Researcher: The target is a Tlde1 domain-containing protein from Brevundimonas: MRAPDARALQATLGSLGLYSGDLDGVWGPLSQAAFDALVEGFRRCRPAPRLNRSMGWSWDQSEGALYFDGRWVARGYSGRGEGRNNPAMEAVRGVGPIPAGRWRIGPPRTSTRTGPHIMDLTPIGHDAHGRSAFQIHGDNATGDASSGCIVLPRAYRERISGGAFSVLEVTP

The starting nanobody, numbered sequentially, is: QLQLVESGGGLVQAGGSMRLSCAASGSIINYLMGWHRQAPGKQRELVAAILFGKTFYDDSVKGRFTISRDNTKNTVYLQMNSLKVEDTAVYYCARLDLTNLDDYYWGQGTQVTVSS

Here is the predicted structure of the unmutated complex.
């Protein structure tokens, strides 16, 4: 495989959370394992045609609200203090809401720090202003559980993880 | 809405060759493209896949089938050589969106029948 093609594929597999190695165009065992994982997912696809266009999940930064195909689903929040649900502060580390853009929704897991049924969020095609460690997780007793993560009730987190869509569009 | 249209199937004698085409109504460049097949009474199985020049082949077709693509025509090909009766199946083109791994499209399929 040509090095530019290998580097493009490594970047793509990395954006999917399947590859954690260097984007160096050198196809090694980590690169191959990531590609094999993608292929295994493709092997398991069912023939279920999508007859209508679907937009999937979106998050309105200023409203603090989750939408599916443009329909309101749930209210939550992202960010804290003056940054809570405030798009103007999306670049402020530890304060602003999750930055606008596309995000890959990871599989559900339990975190000792943020609780049950959380999902990691990985930027697609942007760097989140250098901010990191974004998740969708549950609230705390005081309603201030976010330094940028999306906080949603468990039923809605389960609905997201139980569905067919793993991309979140965040908009102001 | 993306459409995938397969063509090139038909009847062929064992040992023969056939090329399937899959024309997409939109770009295929940044998508995992591939061919699945389903023989009568069997589960659908992945035959071959391609992304950025990297290919996958099921062991049953390795060395006999070649997947390729023409990005300017948004078309994926499956060249099938040394065909066997057990290659008889409906062949489906599929596209997987790499930004949402659950977002995939299928064509209607094209019948390949290999006679002895």
């Amino acid at each position: 495989m040509r090095a530019p093609d290998a580097r493009a594929l490594q970047a793509t597999l990395g954006s999917l959370g399947l590859y954690s190695g260097d984007l160096d165009g050198v196809w090694g065992p980590l690169s191959q394992a990531a590609f094999d994982a993608l292929v295994e997912g493709f092997r398991r696809c069912r023939p279920a045609p999508r007859l209508n266009r679907s937009m999937g999940w979106s998050w309105d930064q200023s409203e603090g609200a989750l939408y599916f195909d443009g329909r309101w689903v749930a209210r939550g929040y992202s960010g804290r203090g003056e940054g809570r649900n405030n798009p103007a502060m999306e670049a402020v580390r530890g304060v602003g809401p999750i930055p606008a853009g596309r995000w890959r929704i990871g599989p559900p897991r339990t975190s000792t720090r943020t609780g049950p049924h959380i999902m990691d969020l990985t930027p697609i095609g942007h760097d989140a202003h250098g901010r990191s460690a974004f998740q969708i997780h549950g609230d705390n007793a005081t309603g201030d559980a976010s330094s940028g993560c999306i906080v949603l009730p468990r039923a809605y987190r389960e609905r997201i993880s139980g569905g067919a869509f793993s991309v979140l569009e965040v908009t102001p | 809405q993306l459409q995938l249209v397969e063509s090139g199937g038909g009847l062929v004698q064992a040992g023969g060759s056939m090329r399937l085409s899959c024309a997409a109504s939109g770009s295929i460049i940044n998508y995992l493209m591939g061919w699945h097949r389903q023989a009568p009474g069997k589960q659908r199985e992945l035959v071959a896949a391609i992304l950025f020049g990297k290919t996958f082949y099921d062991d049953s077709v390795k060395g006999r089938f070649t997947i390729s693509r023409d990005n300017t025509k948004n078309t994926v090909y499956l060249q099938m050589n040394s065909l066997k009766v057990e290659d008889t199946a409906v062949y489906y083109c599929a596209r997987l969106d790499l930004t949402n791994l659950d977002d995939y499209y299928w064509g209607q399929g094209t019948q390949v029948t290999v006679s002895s």

Modeller: Every structure and binding outcome here is predicted, not measured.

Researcher: The first candidate is Leu32Gly+Leu51Glu+Phe56His. The binder's Leu32, in CDR1, touches target Leu38 and Phe42; its CDR2 residues Leu51 and Phe56 touch target Leu9 and Val39, respectively.

Modeller: This is predicted to diminish binding sharply, leaving no reliable pose. Removing or polarizing three hydrophobic side chains probably suits this nonpolar surface poorly.

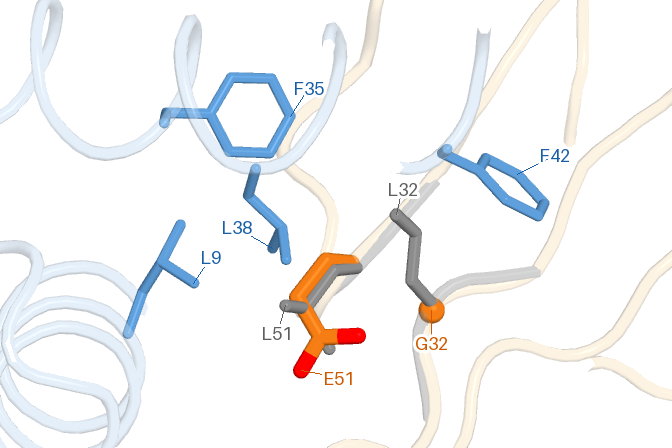
Leu51Glu and Leu32Gly near Leu9, Leu38 and Phe42, with old side chains gray, new ones orange and target residues blue. Dashes in these pictures mark polar contacts in a single prediction; the description keeps to bonds found in a majority of the models.

Researcher: What about Gly34Asn+Ala49Val? Gly34 in CDR1 grazes target Phe42, and Ala49 in CDR2 rests against it.

Modeller: Predicted binding diminishes, and the binder's placement becomes uncertain. Larger side chains may crowd that ring.

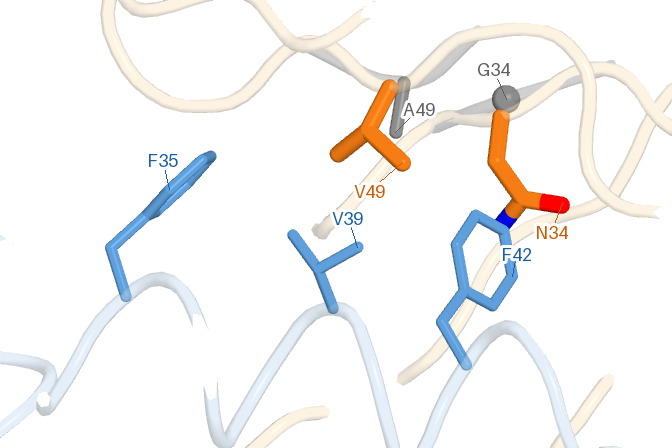
Ala49Val and Gly34Asn near target Phe35, Val39 and Phe42.

Researcher: And Phe56Tyr, where the ring lies on target Val39?

Modeller: Binding is predicted to hold steady. Tyrosine keeps that contact and hydrogen-bonds to target Arg43, without evident benefit. The starting design remains the parent.

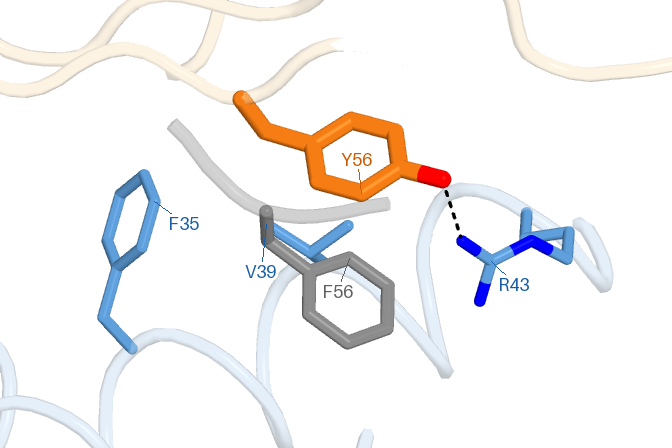
Phe56Tyr beside target Val39 and Arg43.

Researcher: In CDR3, Asn100Tyr+Asp102Ser? Asn100 has no lasting contact, and Asp102 skims target Arg50.

Modeller: Little changes in predicted binding. The pose shifts, with the tyrosine brushing target Arg159 and the serine meeting target Val73, apparently minor contacts.

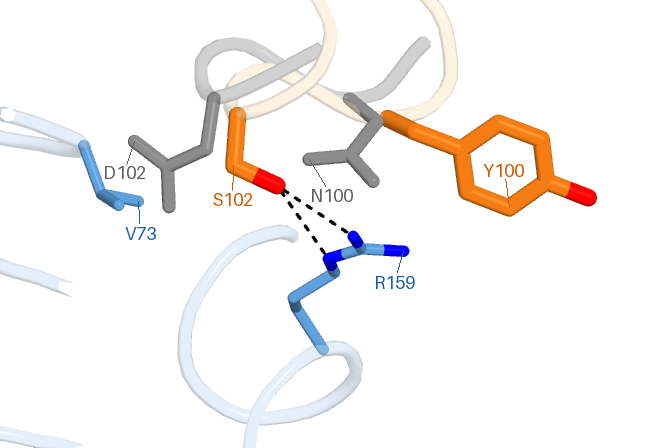
Asn100Tyr and Asp102Ser with target Val73 and Arg159.

Researcher: Thr99Asn replaces a CDR3 residue that lightly touches target Arg102, Ile124 and Val167.

Modeller: Modelled binding stays level. The binder moves and asparagine finds no regular partner, so those touches look dispensable.

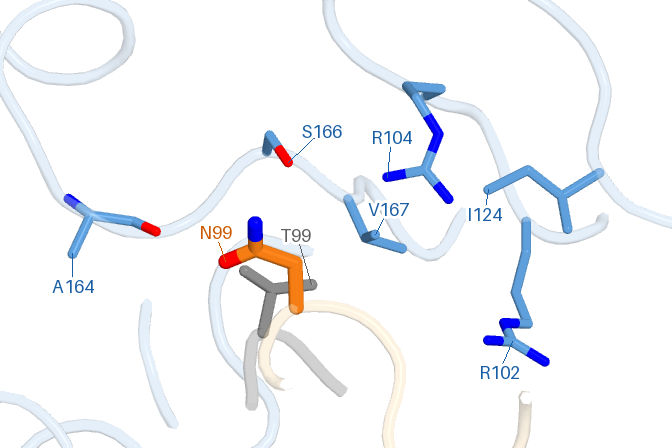
Thr99Asn near target Arg102, Ile124 and Val167.

Researcher: Lys54Leu+Leu96Phe+Asn100Asp? Lys54 in CDR2 lies against target Met1, Leu9, Trp27 and Phe35 and hydrogen-bonds to Gln32. In CDR3, Leu96 touches target Phe42, while Asn100 is free.

Modeller: The set is predicted to leave binding about unchanged. In a shifted pose, leucine keeps lysine's packing without the hydrogen bond, phenylalanine adds target Leu38, and aspartate stays free. A gain and a loss might cancel.

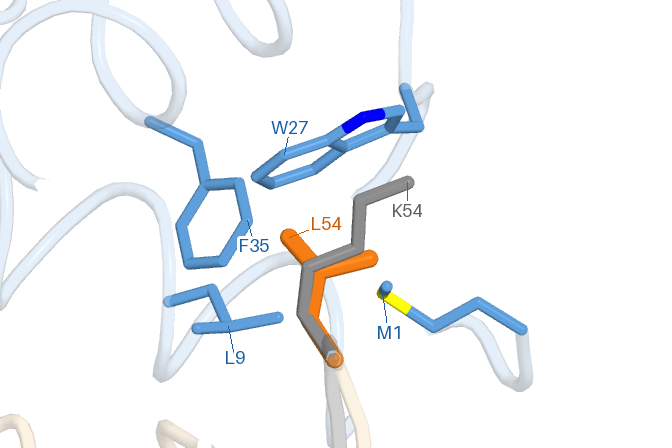
Lys54Leu among target Met1, Leu9, Trp27 and Phe35.

Researcher: Phe52Leu+Thr99Arg+Asn100Asp? Phe52 in CDR2 covers target Ala8 and Leu9; the other two make little or no contact.

Modeller: Expected binding is similar. Leucine covers the same pair, suggesting the ring is unnecessary, and neither new charge finds a stable partner.

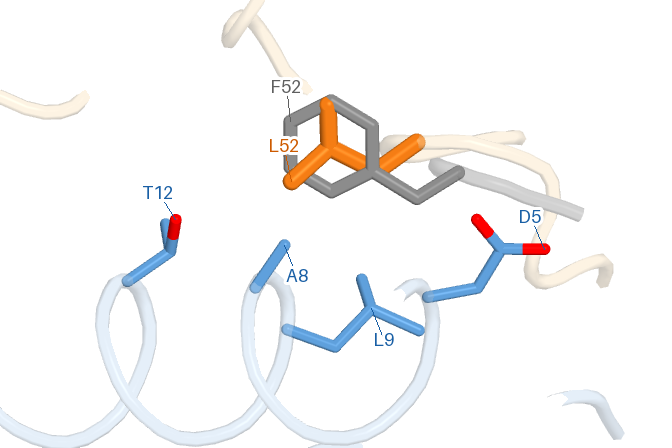
Phe52Leu beside target Ala8 and Leu9.

Researcher: Phe52Ile+Asn100Trp+Asp103Glu revisits two of those sites and alters CDR3's Asp103, which forms a salt bridge with target Arg50.

Modeller: This candidate is predicted to boost binding and becomes the parent. Isoleucine adds target Asp5 to Ala8 and Leu9, and tryptophan leans on target Arg159. Glutamate loses the bridge, only grazing target Arg71, and binder Leu98 leaves target Thr12. The added packing may outweigh these losses, but no single swap can take the credit.

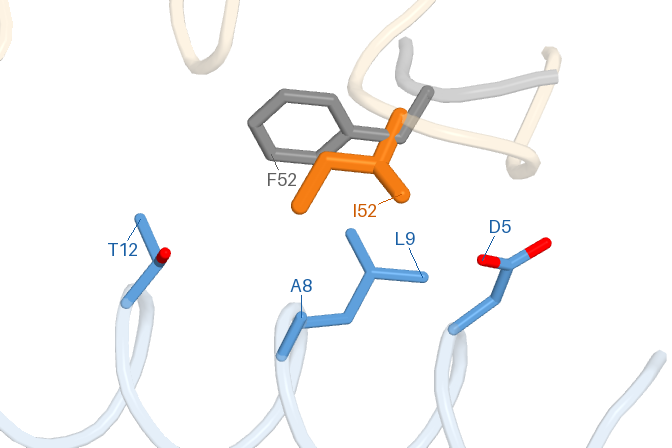
Phe52Ile beside target Asp5, Ala8 and Leu9.

Researcher: What about Tyr104Ala? This CDR3 tyrosine now sits against target Phe42 and Cys45.

Modeller: That swap is predicted to boost binding greatly, and it is carried forward. Alanine retains target Cys45 as the binder resettles, with its Leu96 reaching target Leu38 and its Glu103 bridging to target Arg53. The bulky ring probably hindered a closer fit.

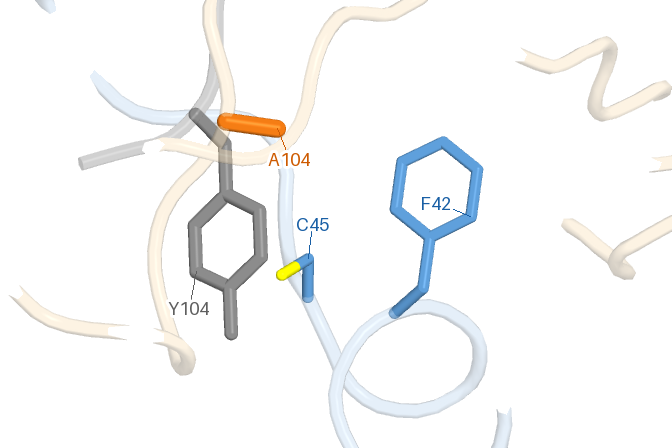
Tyr104Ala with target Phe42 and Cys45.

Researcher: Leu32His+Leu51Phe? The first leucine contacts target Leu38 and Phe42, the second Leu9 and Thr12.

Modeller: Predicted binding diminishes steeply. Histidine keeps only target Phe42, and phenylalanine only Leu9. As the pose shifts, binder His36 loses its packing against target Phe42, and binder Lys54 its hydrogen bond. Rigid rings may fit these helices less well than leucines.

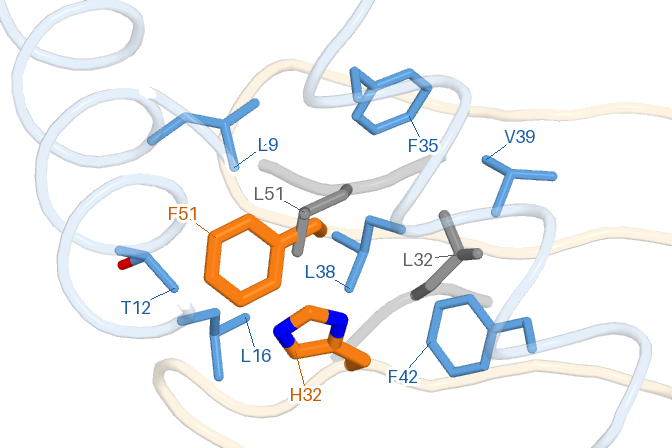
Leu32His and Leu51Phe near target Leu9, Thr12, Leu38 and Phe42.

Researcher: In CDR3, Arg95Ile+Asp97Gly+Glu103Phe? Arg95 brushes target Phe42, and both acids pair with target Arg53.

Modeller: Computed binding hardly changes, so the parent stays. In an altered pose, isoleucine meets target Met55, phenylalanine meets target Arg46 and Ala48, and glycine is unengaged. New packing may offset the two lost salt bridges.

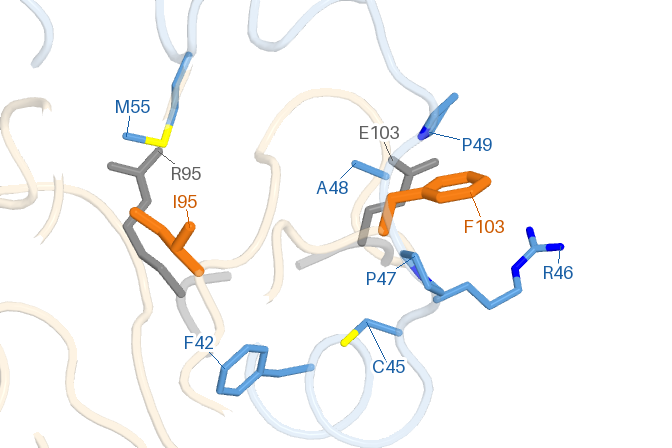
Glu103Phe and Arg95Ile with target Arg46, Ala48 and Met55.

Researcher: Gly34Trp+Gly53Arg+Lys54Met? Gly34 skims target Phe42, CDR2's Gly53 skims target Asp5, and Lys54 occupies the patch around target Trp27.

Modeller: These are predicted to diminish binding severely, and no dependable pose emerges. Large side chains replacing glycines could clash or distort the loops.

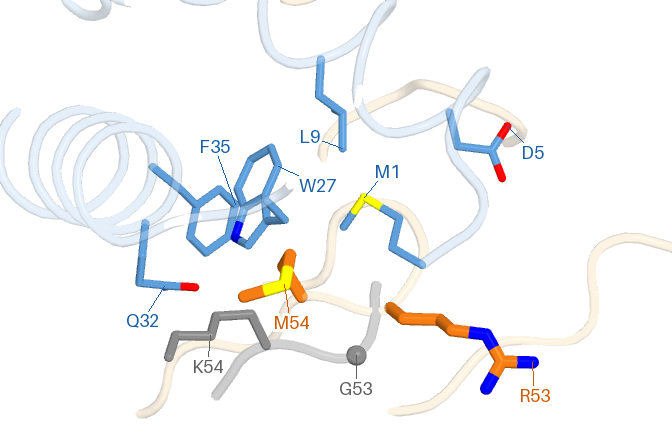
Lys54Met and Gly53Arg near target Asp5, Trp27 and Gln32.

Researcher: Ile52Leu+Ala94Tyr+Tyr105Pro? Ile52 touches target Asp5, Ala8 and Leu9. In CDR3, Ala94 touches target Phe42, and Tyr105 has no regular partner.

Modeller: Modelled binding is greatly diminished. Leucine loses target Asp5. The new tyrosine adds target Cys45, but the binder shifts, losing its Ala104 contact there and its Glu103 salt bridge. Crowding at position 94 or backbone strain from proline could be responsible.

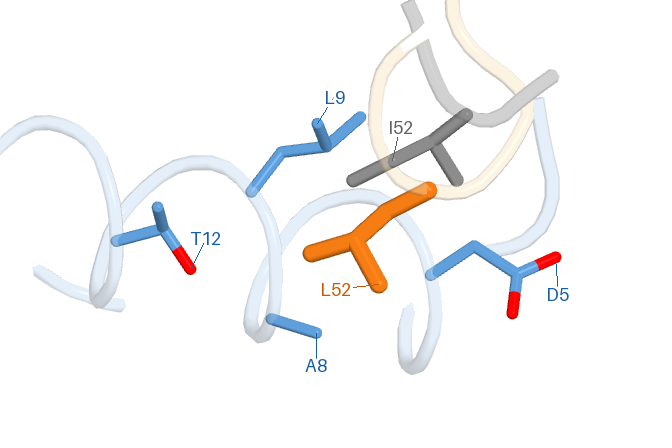
Ile52Leu near target Asp5, Ala8 and Leu9.

Researcher: Ile52Leu+Lys54Leu+Trp100Asn? The CDR2 pair have the contacts already described, and Trp100 now rests on target Arg53 and Phe165.

Modeller: The combination is predicted to diminish binding. The leucines give up the contact with target Asp5 and the hydrogen bond to target Gln32. Asparagine is unengaged, and binder Glu103 loses its bridge. Small losses may be adding up.

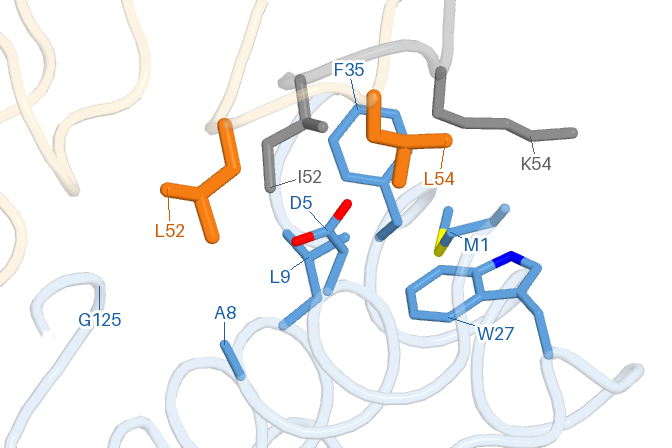
Lys54Leu and Ile52Leu among target Asp5, Leu9, Trp27 and Phe35.

Researcher: And Trp100Asn alone, replacing that ring on target Arg53 and Phe165?

Modeller: Predicted binding is about the same. Asparagine again sits free, and binder Glu103 trades its bridge for contact with target Ala48. Tryptophan thus seems dispensable, which implicates the CDR2 pair in the previous candidate. The parent keeps Trp100.

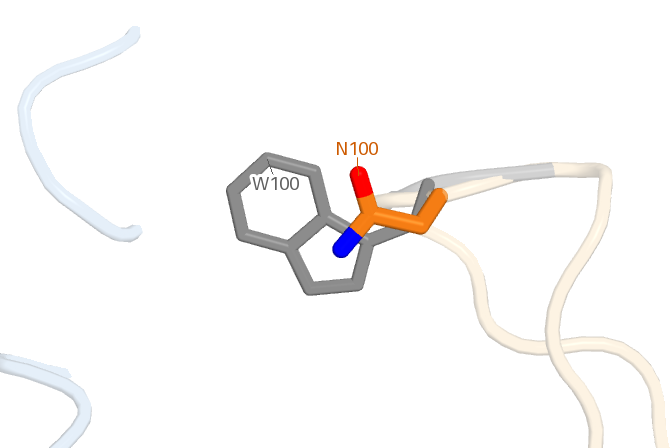
Trp100Asn, with no target residue close enough to draw.

Researcher: Leu96Phe+Glu103Asn? Leu96 contacts target Leu38 and Phe42, and Glu103 pairs with target Arg53.

Modeller: Together they are predicted to boost binding, giving a new parent. Phenylalanine spans target Leu38, Gly41, Phe42 and Cys45, while asparagine only brushes Cys45 and Arg71. In the shifted pose, binder Arg44 gains a backbone hydrogen bond to target Arg46, binder Leu98 reaches target Tyr156, and binder Leu101 moves from target Leu16 to Trp57. Broader packing plausibly helps, though the earlier candidate containing Leu96Phe was neutral, so context may matter.

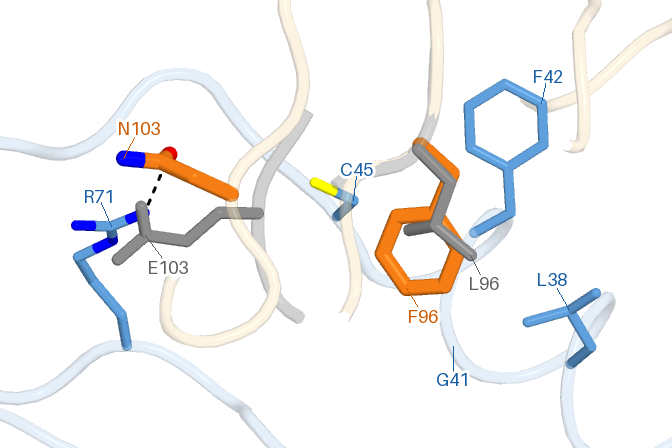
Leu96Phe and Glu103Asn with target Leu38, Gly41, Phe42, Cys45 and Arg71.

Researcher: Phe96Ile+Asp102Ile+Asn103Asp changes both of those residues, plus Asp102, which grazes target Arg71.

Modeller: Expected binding diminishes. The binder shifts, and its Ile96 holds only target Phe42, while Ile102 makes glancing contacts. Aspartate bridges to target Arg46, which apparently cannot make up for the lost packing, including that on target Tyr156 and Trp57.

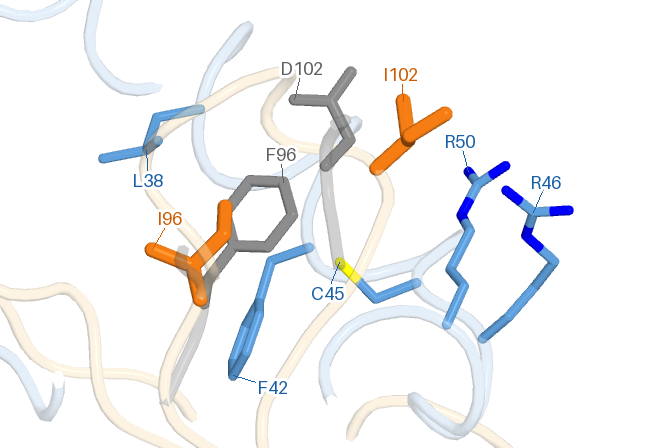
Phe96Ile and Asp102Ile near target Leu38, Phe42, Cys45 and Arg46.

Researcher: Gly34Phe+Ala94Phe+Ala104Arg? The first two border target Phe42, and Ala104 lightly touches target Cys45.

Modeller: This is predicted to diminish binding drastically. Both rings reach target Phe42 and arginine brushes it, but the binder moves, and its Leu32 and His36 lose their packing there. The added bulk probably fills the space that the target's ring needs.

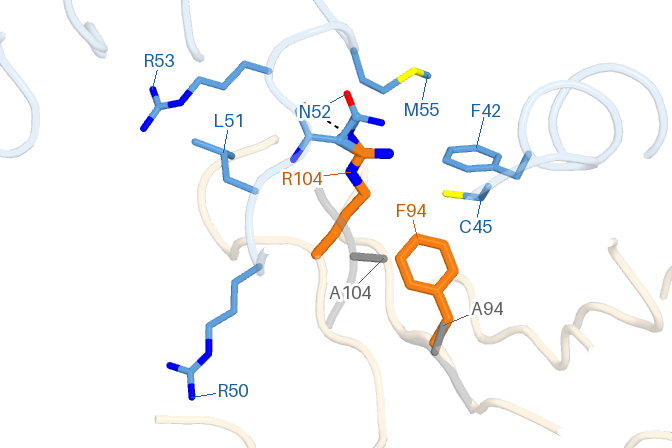
Ala104Arg and Ala94Phe near target Phe42 and Cys45.

Researcher: Which design is best overall?

Modeller: The one carrying Phe52Ile+Leu96Phe+Asn100Trp+Asp103Asn+Tyr104Ala, with a confidently modelled interface and predicted binding far above the start: QLQLVESGGGLVQAGGSMRLSCAASGSIINYLMGWHRQAPGKQRELVAAILIGKTFYDDSVKGRFTISRDNTKNTVYLQMNSLKVEDTAVYYCARFDLTWLDNAYWGQGTQVTVSS

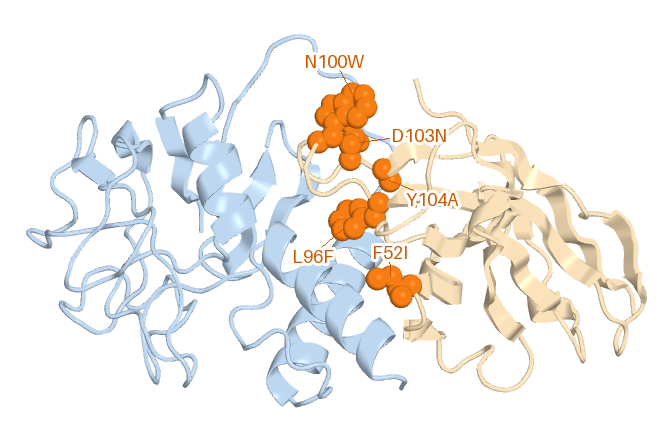
The final complex, with the target pale blue, the binder pale orange and changed side chains as orange spheres.

Researcher: What does this target want from a binder?

Modeller: The predictions favor a largely hydrophobic cradle for target Phe42, formed by binder Leu32, Ala49, Ala94 and Phe96 with framework His36 and Leu46. They favor small residues at binder positions 34, 49, 94 and 104, although only 104 is tested alone.

In CDR2, they favor aliphatic Leu51 and Ile52 against the helix bearing target Leu9, Lys54 for both packing and a hydrogen bond, and phenylalanine or tyrosine at 56. Binder Leu98 and Leu101 extend the packing, while framework Arg44 and Trp106 hold the loop around target Pro47.

Binder positions 99, 100 and 102 appear tolerant, and CDR3 salt bridges seem replaceable. The predictions argue against polar replacements for the contacting leucines and against crowding the cradle's small residues.